User: What chemical problem does this site on Aliarcobacter tail protein X pose for an antibody Fv?

Model: Its helices and loops mix exposed hydrophobic side chains with charged ones, so a binder must cover greasy patches without burying unpartnered charges. The structures and every effect on binding here are a computer model's judgments, not measurements.

User: Here are the sequences.

Target: MFKYTVTQNTTLDKVIYQFYKNLDDFKVILEANPLLKNKVILEVGDVVNLPILEKKQEVKVKRLWD

Starting Fv: VH: QVQLVQSGAEVKKPGASVKVSCKASGYTFTDQYIHWVRQAPGQRLEWMGWINPENGETRYSQKFQDRVTITRDTSTTTAYMELSSLRSEDTAVYYCALGGFYRSFGGLYIWGQGTMVTVSS VL: DIVMTQSPDSLAVSLGERATINCKSSQSLYDSKIGLNLLAWYQQKPGQPPNLLIYWADTRASGVPDRFSGSGSGTDFTLTISSLQAEDVAVYYCHQGYDETWTFGGGTKVEIK

How do they meet?

Model: Numbering is sequential along each chain; H: and L: mark the binder's heavy and light chains, and target residues have no prefix. CDR-H1 meets Gln8, Asn9 and Lys14, while CDR-H3 reaches Asp13, Tyr17, Val40 and Ile41. The light chain covers Phe26 and Lys37. Each round builds on the incumbent, the best design so far.

User: What does H:Asp31Trp + L:Arg60Glu do?

Model: Computed binding is essentially unchanged, so the starting design stays. In CDR-H1, tryptophan trades a salt bridge with Lys14 for packing against Gln8, Thr10 and Lys14, perhaps an even exchange. L:60, in CDR-L2, keeps its backbone hydrogen bond to Asn38 despite the charge reversal.

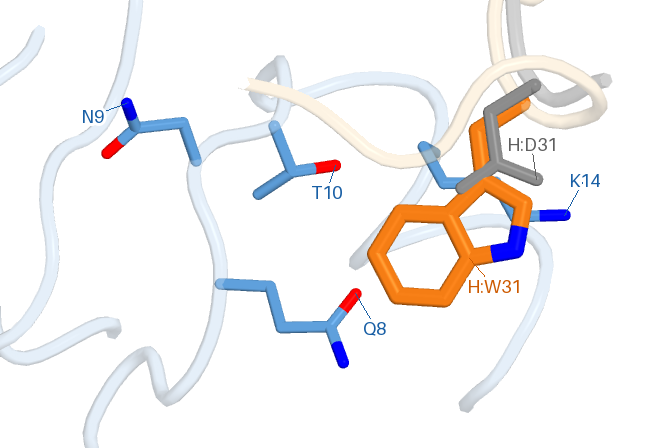
H:Asp31Trp beside Gln8, Asn9, Thr10 and Lys14, with the old side chain gray, the new one orange and target residues blue. These views use one predicted model apiece and draw its polar contacts as dashes; the text follows the consensus of the predictions, so the two can differ.

User: And H:Phe101Asp + L:Ile34Tyr?

Model: The modelled interaction gets weaker, and both are dropped. H:Phe101 in CDR-H3 lies against Asp13, Lys14 and Tyr17, and L:Ile34 in CDR-L1 against Phe26. The variant cannot be placed reliably, but replacing a ring with a carboxylate beside Asp13 plausibly hurts.

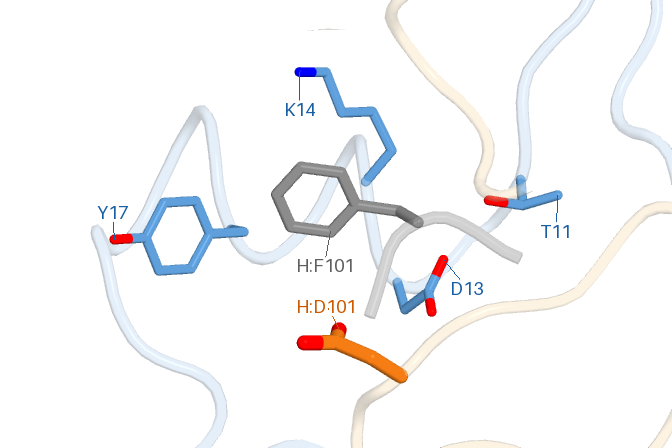
H:Phe101Asp, overlaid on the earlier design's pose, near Asp13, Lys14 and Tyr17.

User: What about H:Phe101Asp + H:Ser104Lys?

Model: Computed binding goes down, leaving the incumbent in place. H:Ser104 only grazes Asp13, and although lysine could pair with that acid, no dependable pose emerges. Aspartate at H:101 is common to both losses, making it the likelier culprit.

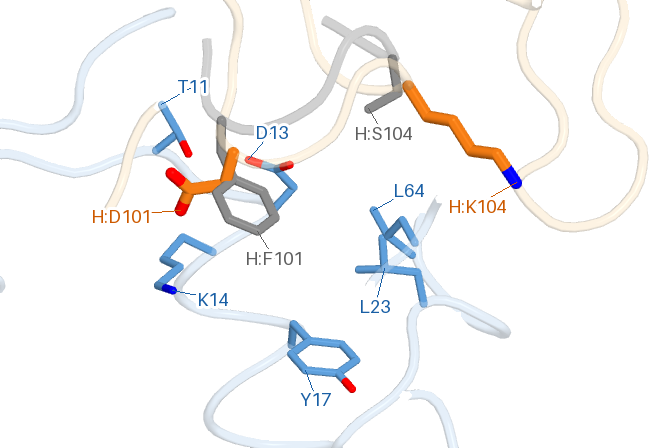
H:Phe101Asp + H:Ser104Lys near Asp13, Lys14, Tyr17 and Leu23.

User: How does H:Asp31Gln + H:Phe101Trp + H:Tyr109Phe fare?

Model: It weakens the modelled interaction and is set aside. The substitutions remove the charge facing Lys14, enlarge the ring beside Tyr17, and take a hydroxyl from the CDR-H3 residue covering Thr11, Val40 and Ile41. With the pose uncertain, contacts cannot assign blame.

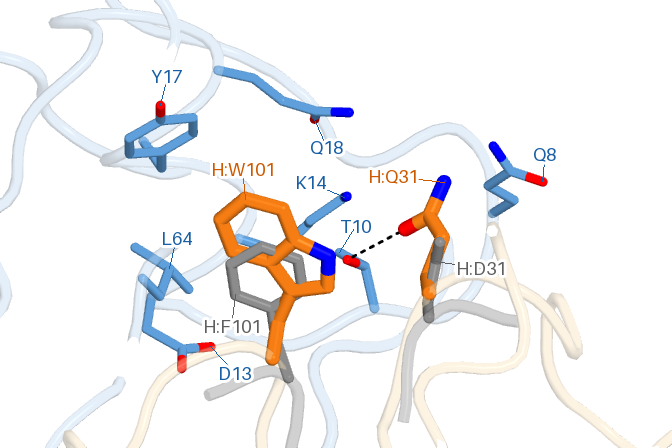
H:Phe101Trp + H:Asp31Gln near Gln8, Asp13, Lys14 and Tyr17.

User: What happens with H:Tyr102Glu + H:Tyr109Phe?

Model: Computed binding goes up sharply, making this the incumbent. H:Phe109 keeps the packing on Thr11, Val40 and Ile41, a largely nonpolar patch that may prefer a ring without a hydroxyl. H:102 loses its backbone hydrogen bond to Asp13 and now just brushes Leu23. Elsewhere, L:Lys33 gains a salt bridge with Asp24, while L:Leu36 leaves Phe26. Neither substitution can take sole credit.

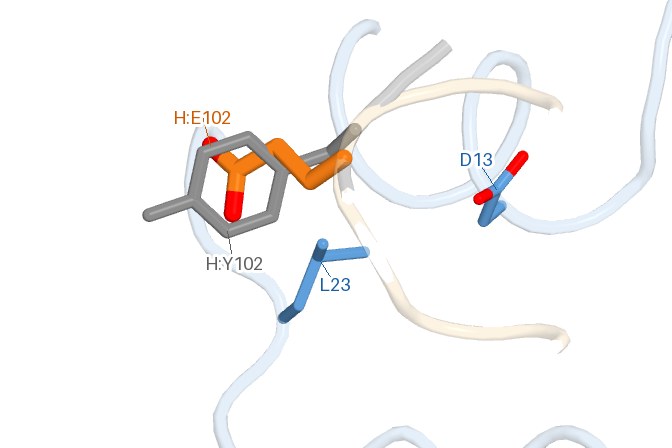
H:Tyr102Glu beside Asp13 and Leu23.

User: And H:Phe109Tyr + L:Thr59Val?

Model: The modelled interaction gets much weaker, so neither stays. Tyrosine touches the same patch, and valine in CDR-L2 meets Lys37 and Asn38 as threonine does. Contacts do not explain the drop. It fits a preference for phenylalanine at H:109, though losing threonine's hydroxyl could also matter.

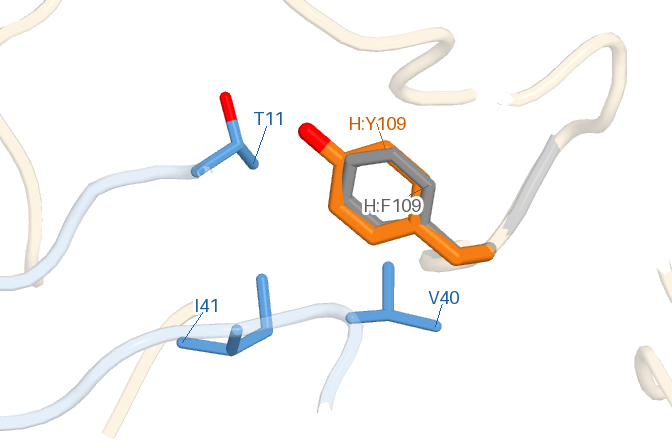
H:Phe109Tyr against Thr11, Val40 and Ile41.

User: What of H:Phe109Met + L:Ile34His + L:Tyr55Asn?

Model: Computed binding goes down steeply, and the incumbent holds. Framework residue L:Tyr55 hydrogen-bonds to the Lys37 backbone and, like H:Phe109, packs on Val40. The new pose is unreliable, but removing both rings while making Phe26's partner more polar probably sacrifices hydrophobic cover.

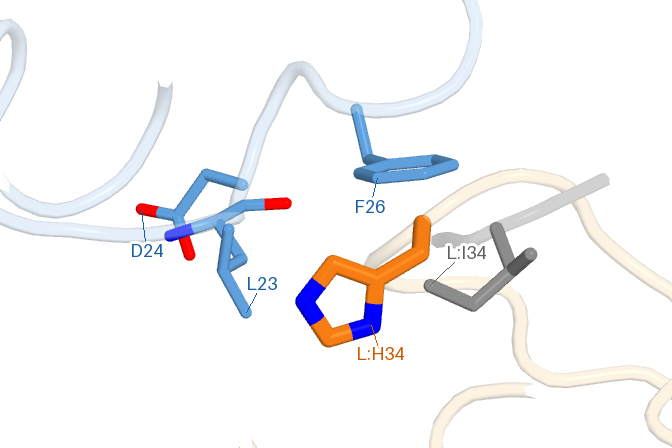
L:Ile34His near Leu23, Asp24 and Phe26.

User: How about H:Gly100Asp + L:Ile34Arg?

Model: The pair makes the modelled interaction far weaker and is discarded. Arginine still contacts Phe26. In CDR-H3, however, a glycine that skims Thr11 and Asp13 becomes an acid pressed against Asp13, and H:Phe101 and H:Phe105 lose their packing on that residue. Charge repulsion is a likely contributor.

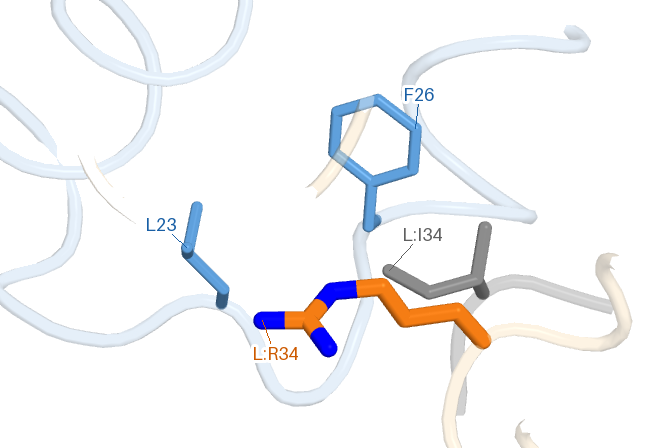
L:Ile34Arg beside Leu23 and Phe26.

User: And H:Phe101Tyr + H:Phe105Arg?

Model: Computed binding goes down a long way; neither is kept. Tyrosine adds a hydroxyl to the ring beside Tyr17, while arginine replaces the CDR-H3 ring covering Thr11, Asp13 and Val40. No trustworthy pose results, though a charge would seem ill suited to Val40.

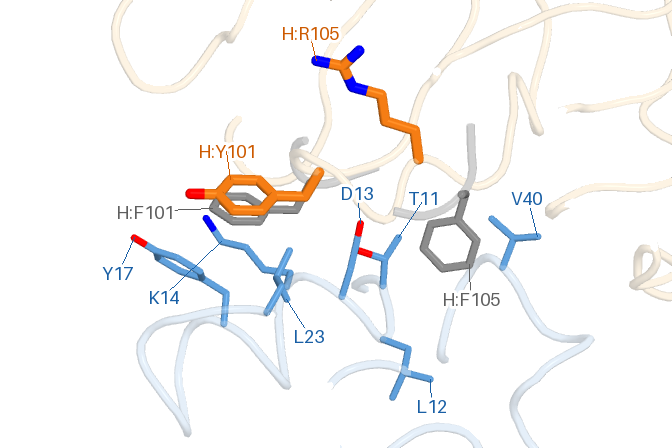
H:Phe101Tyr + H:Phe105Arg near Thr11, Asp13, Tyr17 and Val40.

User: What does H:Phe101Trp + H:Arg103Gly give?

Model: The modelled interaction gets stronger, and both carry forward. Tryptophan retains the backbone hydrogen bond to Asp13 and packing on Asp13, Lys14 and Tyr17, with a broader ring. H:Arg103 has no persistent contact, whereas glycine lightly touches Asp13 and Trp65, and L:Trp102 now meets Trp65. Glycine may help the loop accommodate tryptophan, which belongs to a losing combination in round four.

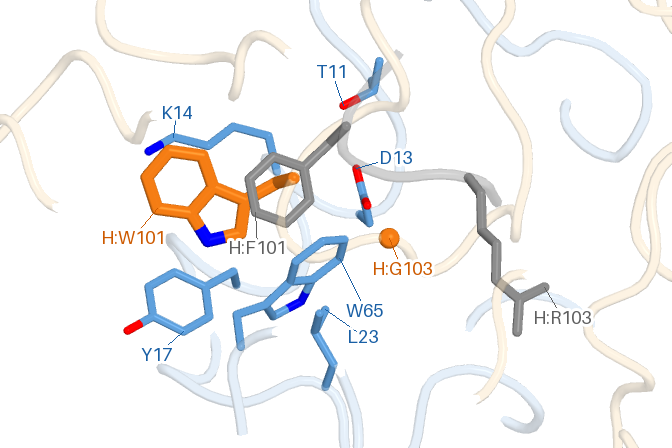
H:Phe101Trp + H:Arg103Gly near Asp13, Lys14, Tyr17 and Trp65.

User: What about H:Asp31Trp + L:Lys33Glu + L:Ser62Tyr?

Model: Down goes computed binding, and the incumbent remains. In CDR-L1, the salt bridge with Asp24 becomes a meeting of like charges, the most plausible cause. Tryptophan again trades the Lys14 bridge for packing, and L:62 in CDR-L2 keeps its backbone hydrogen bond with Asn38.

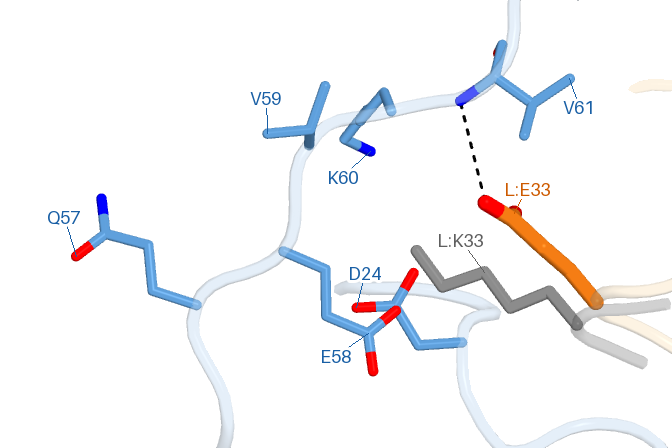
L:Lys33Glu near Asp24 and the target stretch from Gln57 to Val61.

User: And H:Asp31Gln + L:Asn37Tyr + L:Asp99Ser?

Model: Computed binding goes up, giving a new incumbent. Glutamine packs on Lys14 without the salt bridge. L:37 in CDR-L1 has no lasting target contact before or after, and L:99 in CDR-L3 loses its faint touch on Arg63 and Leu64. L:Tyr55 gains packing on Asn38, while packing on Trp65 disappears. These shifts do not clearly explain the gain.

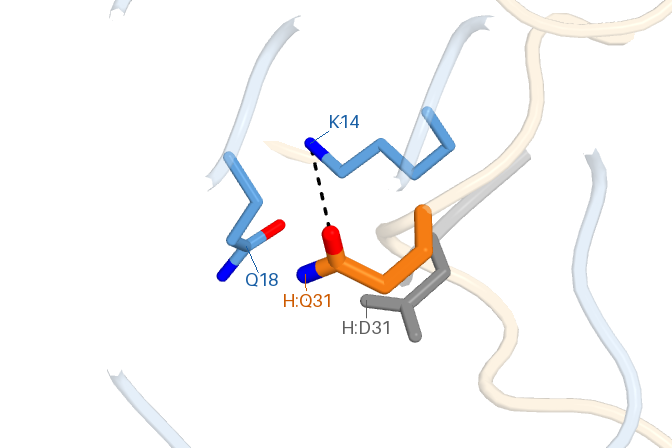
H:Asp31Gln beside Lys14 and Gln18.

User: How does H:Glu54Asp + H:Trp101Phe do?

Model: The modelled interaction gets weaker, so tryptophan and glutamate stay. H:54, in CDR-H2, makes no steady contact either way. Phenylalanine keeps tryptophan's partners, but H:Ser104 loses its hydrogen bond to Asp13 as the H:Glu102 backbone gains one. This suggests the larger ring suits this version of the loop.

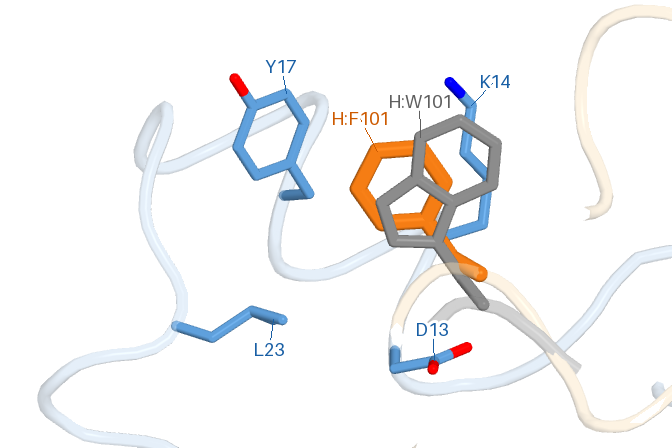
H:Trp101Phe near Asp13, Lys14, Tyr17 and Leu23.

User: What happens with H:Thr28Ile + H:Phe105Leu?

Model: Computed binding goes down heavily, and both are rejected. Isoleucine in CDR-H1 touches Gln8 but cannot supply threonine's hydrogen bond. Leucine keeps Val40 yet loses Thr11 and Asp13, suggesting that hydrophobicity without the ring's reach is insufficient.

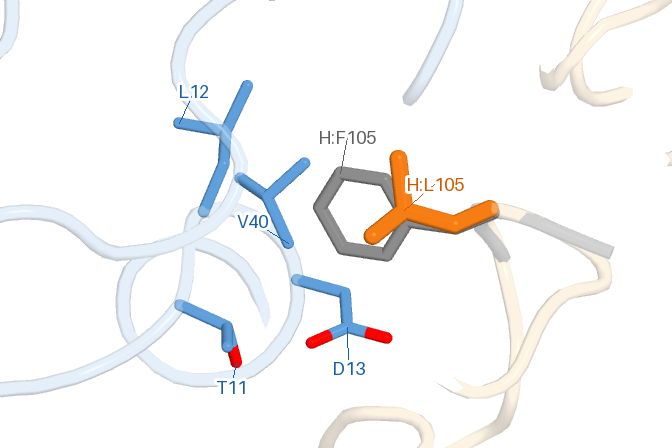
H:Phe105Leu near Thr11, Leu12, Asp13 and Val40.

User: And H:Ser104Asn + L:Arg60Gly?

Model: A much weaker modelled interaction leaves the incumbent standing. H:Ser104 hydrogen-bonds to Asp13 and packs against Phe26, where asparagine may be too bulky. Glycine could loosen the backbone that bonds to Asn38. Without a convincing pose, both ideas remain tentative.

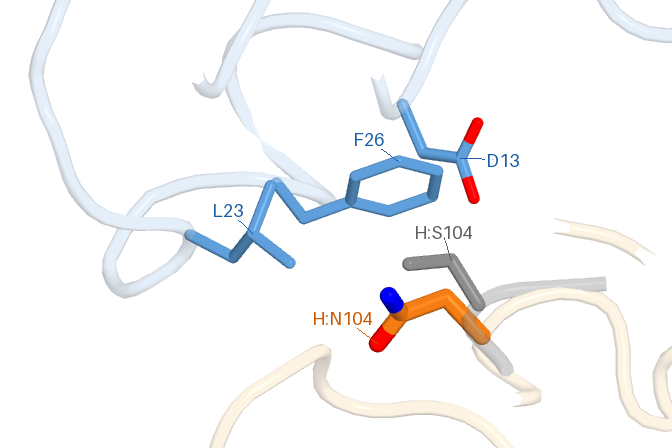
H:Ser104Asn near Asp13, Leu23 and Phe26.

User: Which design comes out best overall?

Model: The round twelve design, carrying H:Asp31Gln + H:Phe101Trp + H:Tyr102Glu + H:Arg103Gly + H:Tyr109Phe + L:Asn37Tyr + L:Asp99Ser. Its computed binding is far above the start's, and its interface is confidently predicted. It contains all of round four's substitutions, so their effect evidently depends on context.

Final Fv: VH: QVQLVQSGAEVKKPGASVKVSCKASGYTFTQQYIHWVRQAPGQRLEWMGWINPENGETRYSQKFQDRVTITRDTSTTTAYMELSSLRSEDTAVYYCALGGWEGSFGGLFIWGQGTMVTVSS VL: DIVMTQSPDSLAVSLGERATINCKSSQSLYDSKIGLYLLAWYQQKPGQPPNLLIYWADTRASGVPDRFSGSGSGTDFTLTISSLQAEDVAVYYCHQGYSETWTFGGGTKVEIK

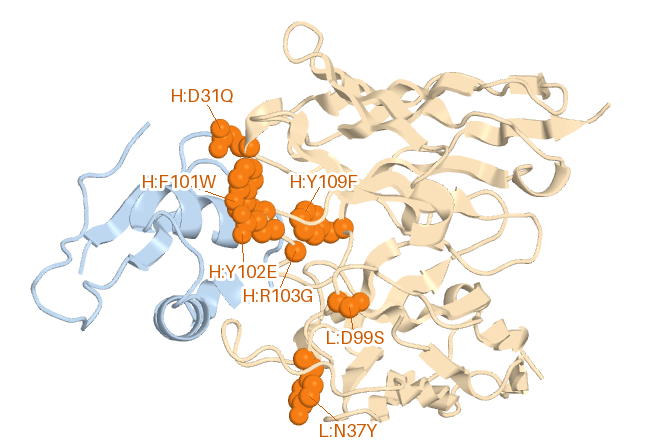
The final complex, with the target pale blue, the binder pale orange and side chains differing from the start as orange spheres.

User: So what does this target want from a binder?

Model: The predictions favor aromatic cover from CDR-H3: tryptophan at H:101, alongside glycine at H:103, against Lys14 and Tyr17, and phenylalanines at H:105 and H:109 over Thr11 and Val40. The light chain adds L:Ile34 and L:Trp56 on Phe26, and L:Tyr55 on Val40.

Around that packing, they favor small hydroxyl side chains at H:28 for Gln8 and H:104 for Asp13, a positive charge at L:33 for Asp24, and CDR-L2 backbone hydrogen bonds to Asn38. The salt bridge from H:31 to Lys14 appears dispensable.

They argue against acids at H:100, H:101 or L:33, and against shrinking or charging the rings over Val40. Because every round combines substitutions, each single-position preference remains an inference.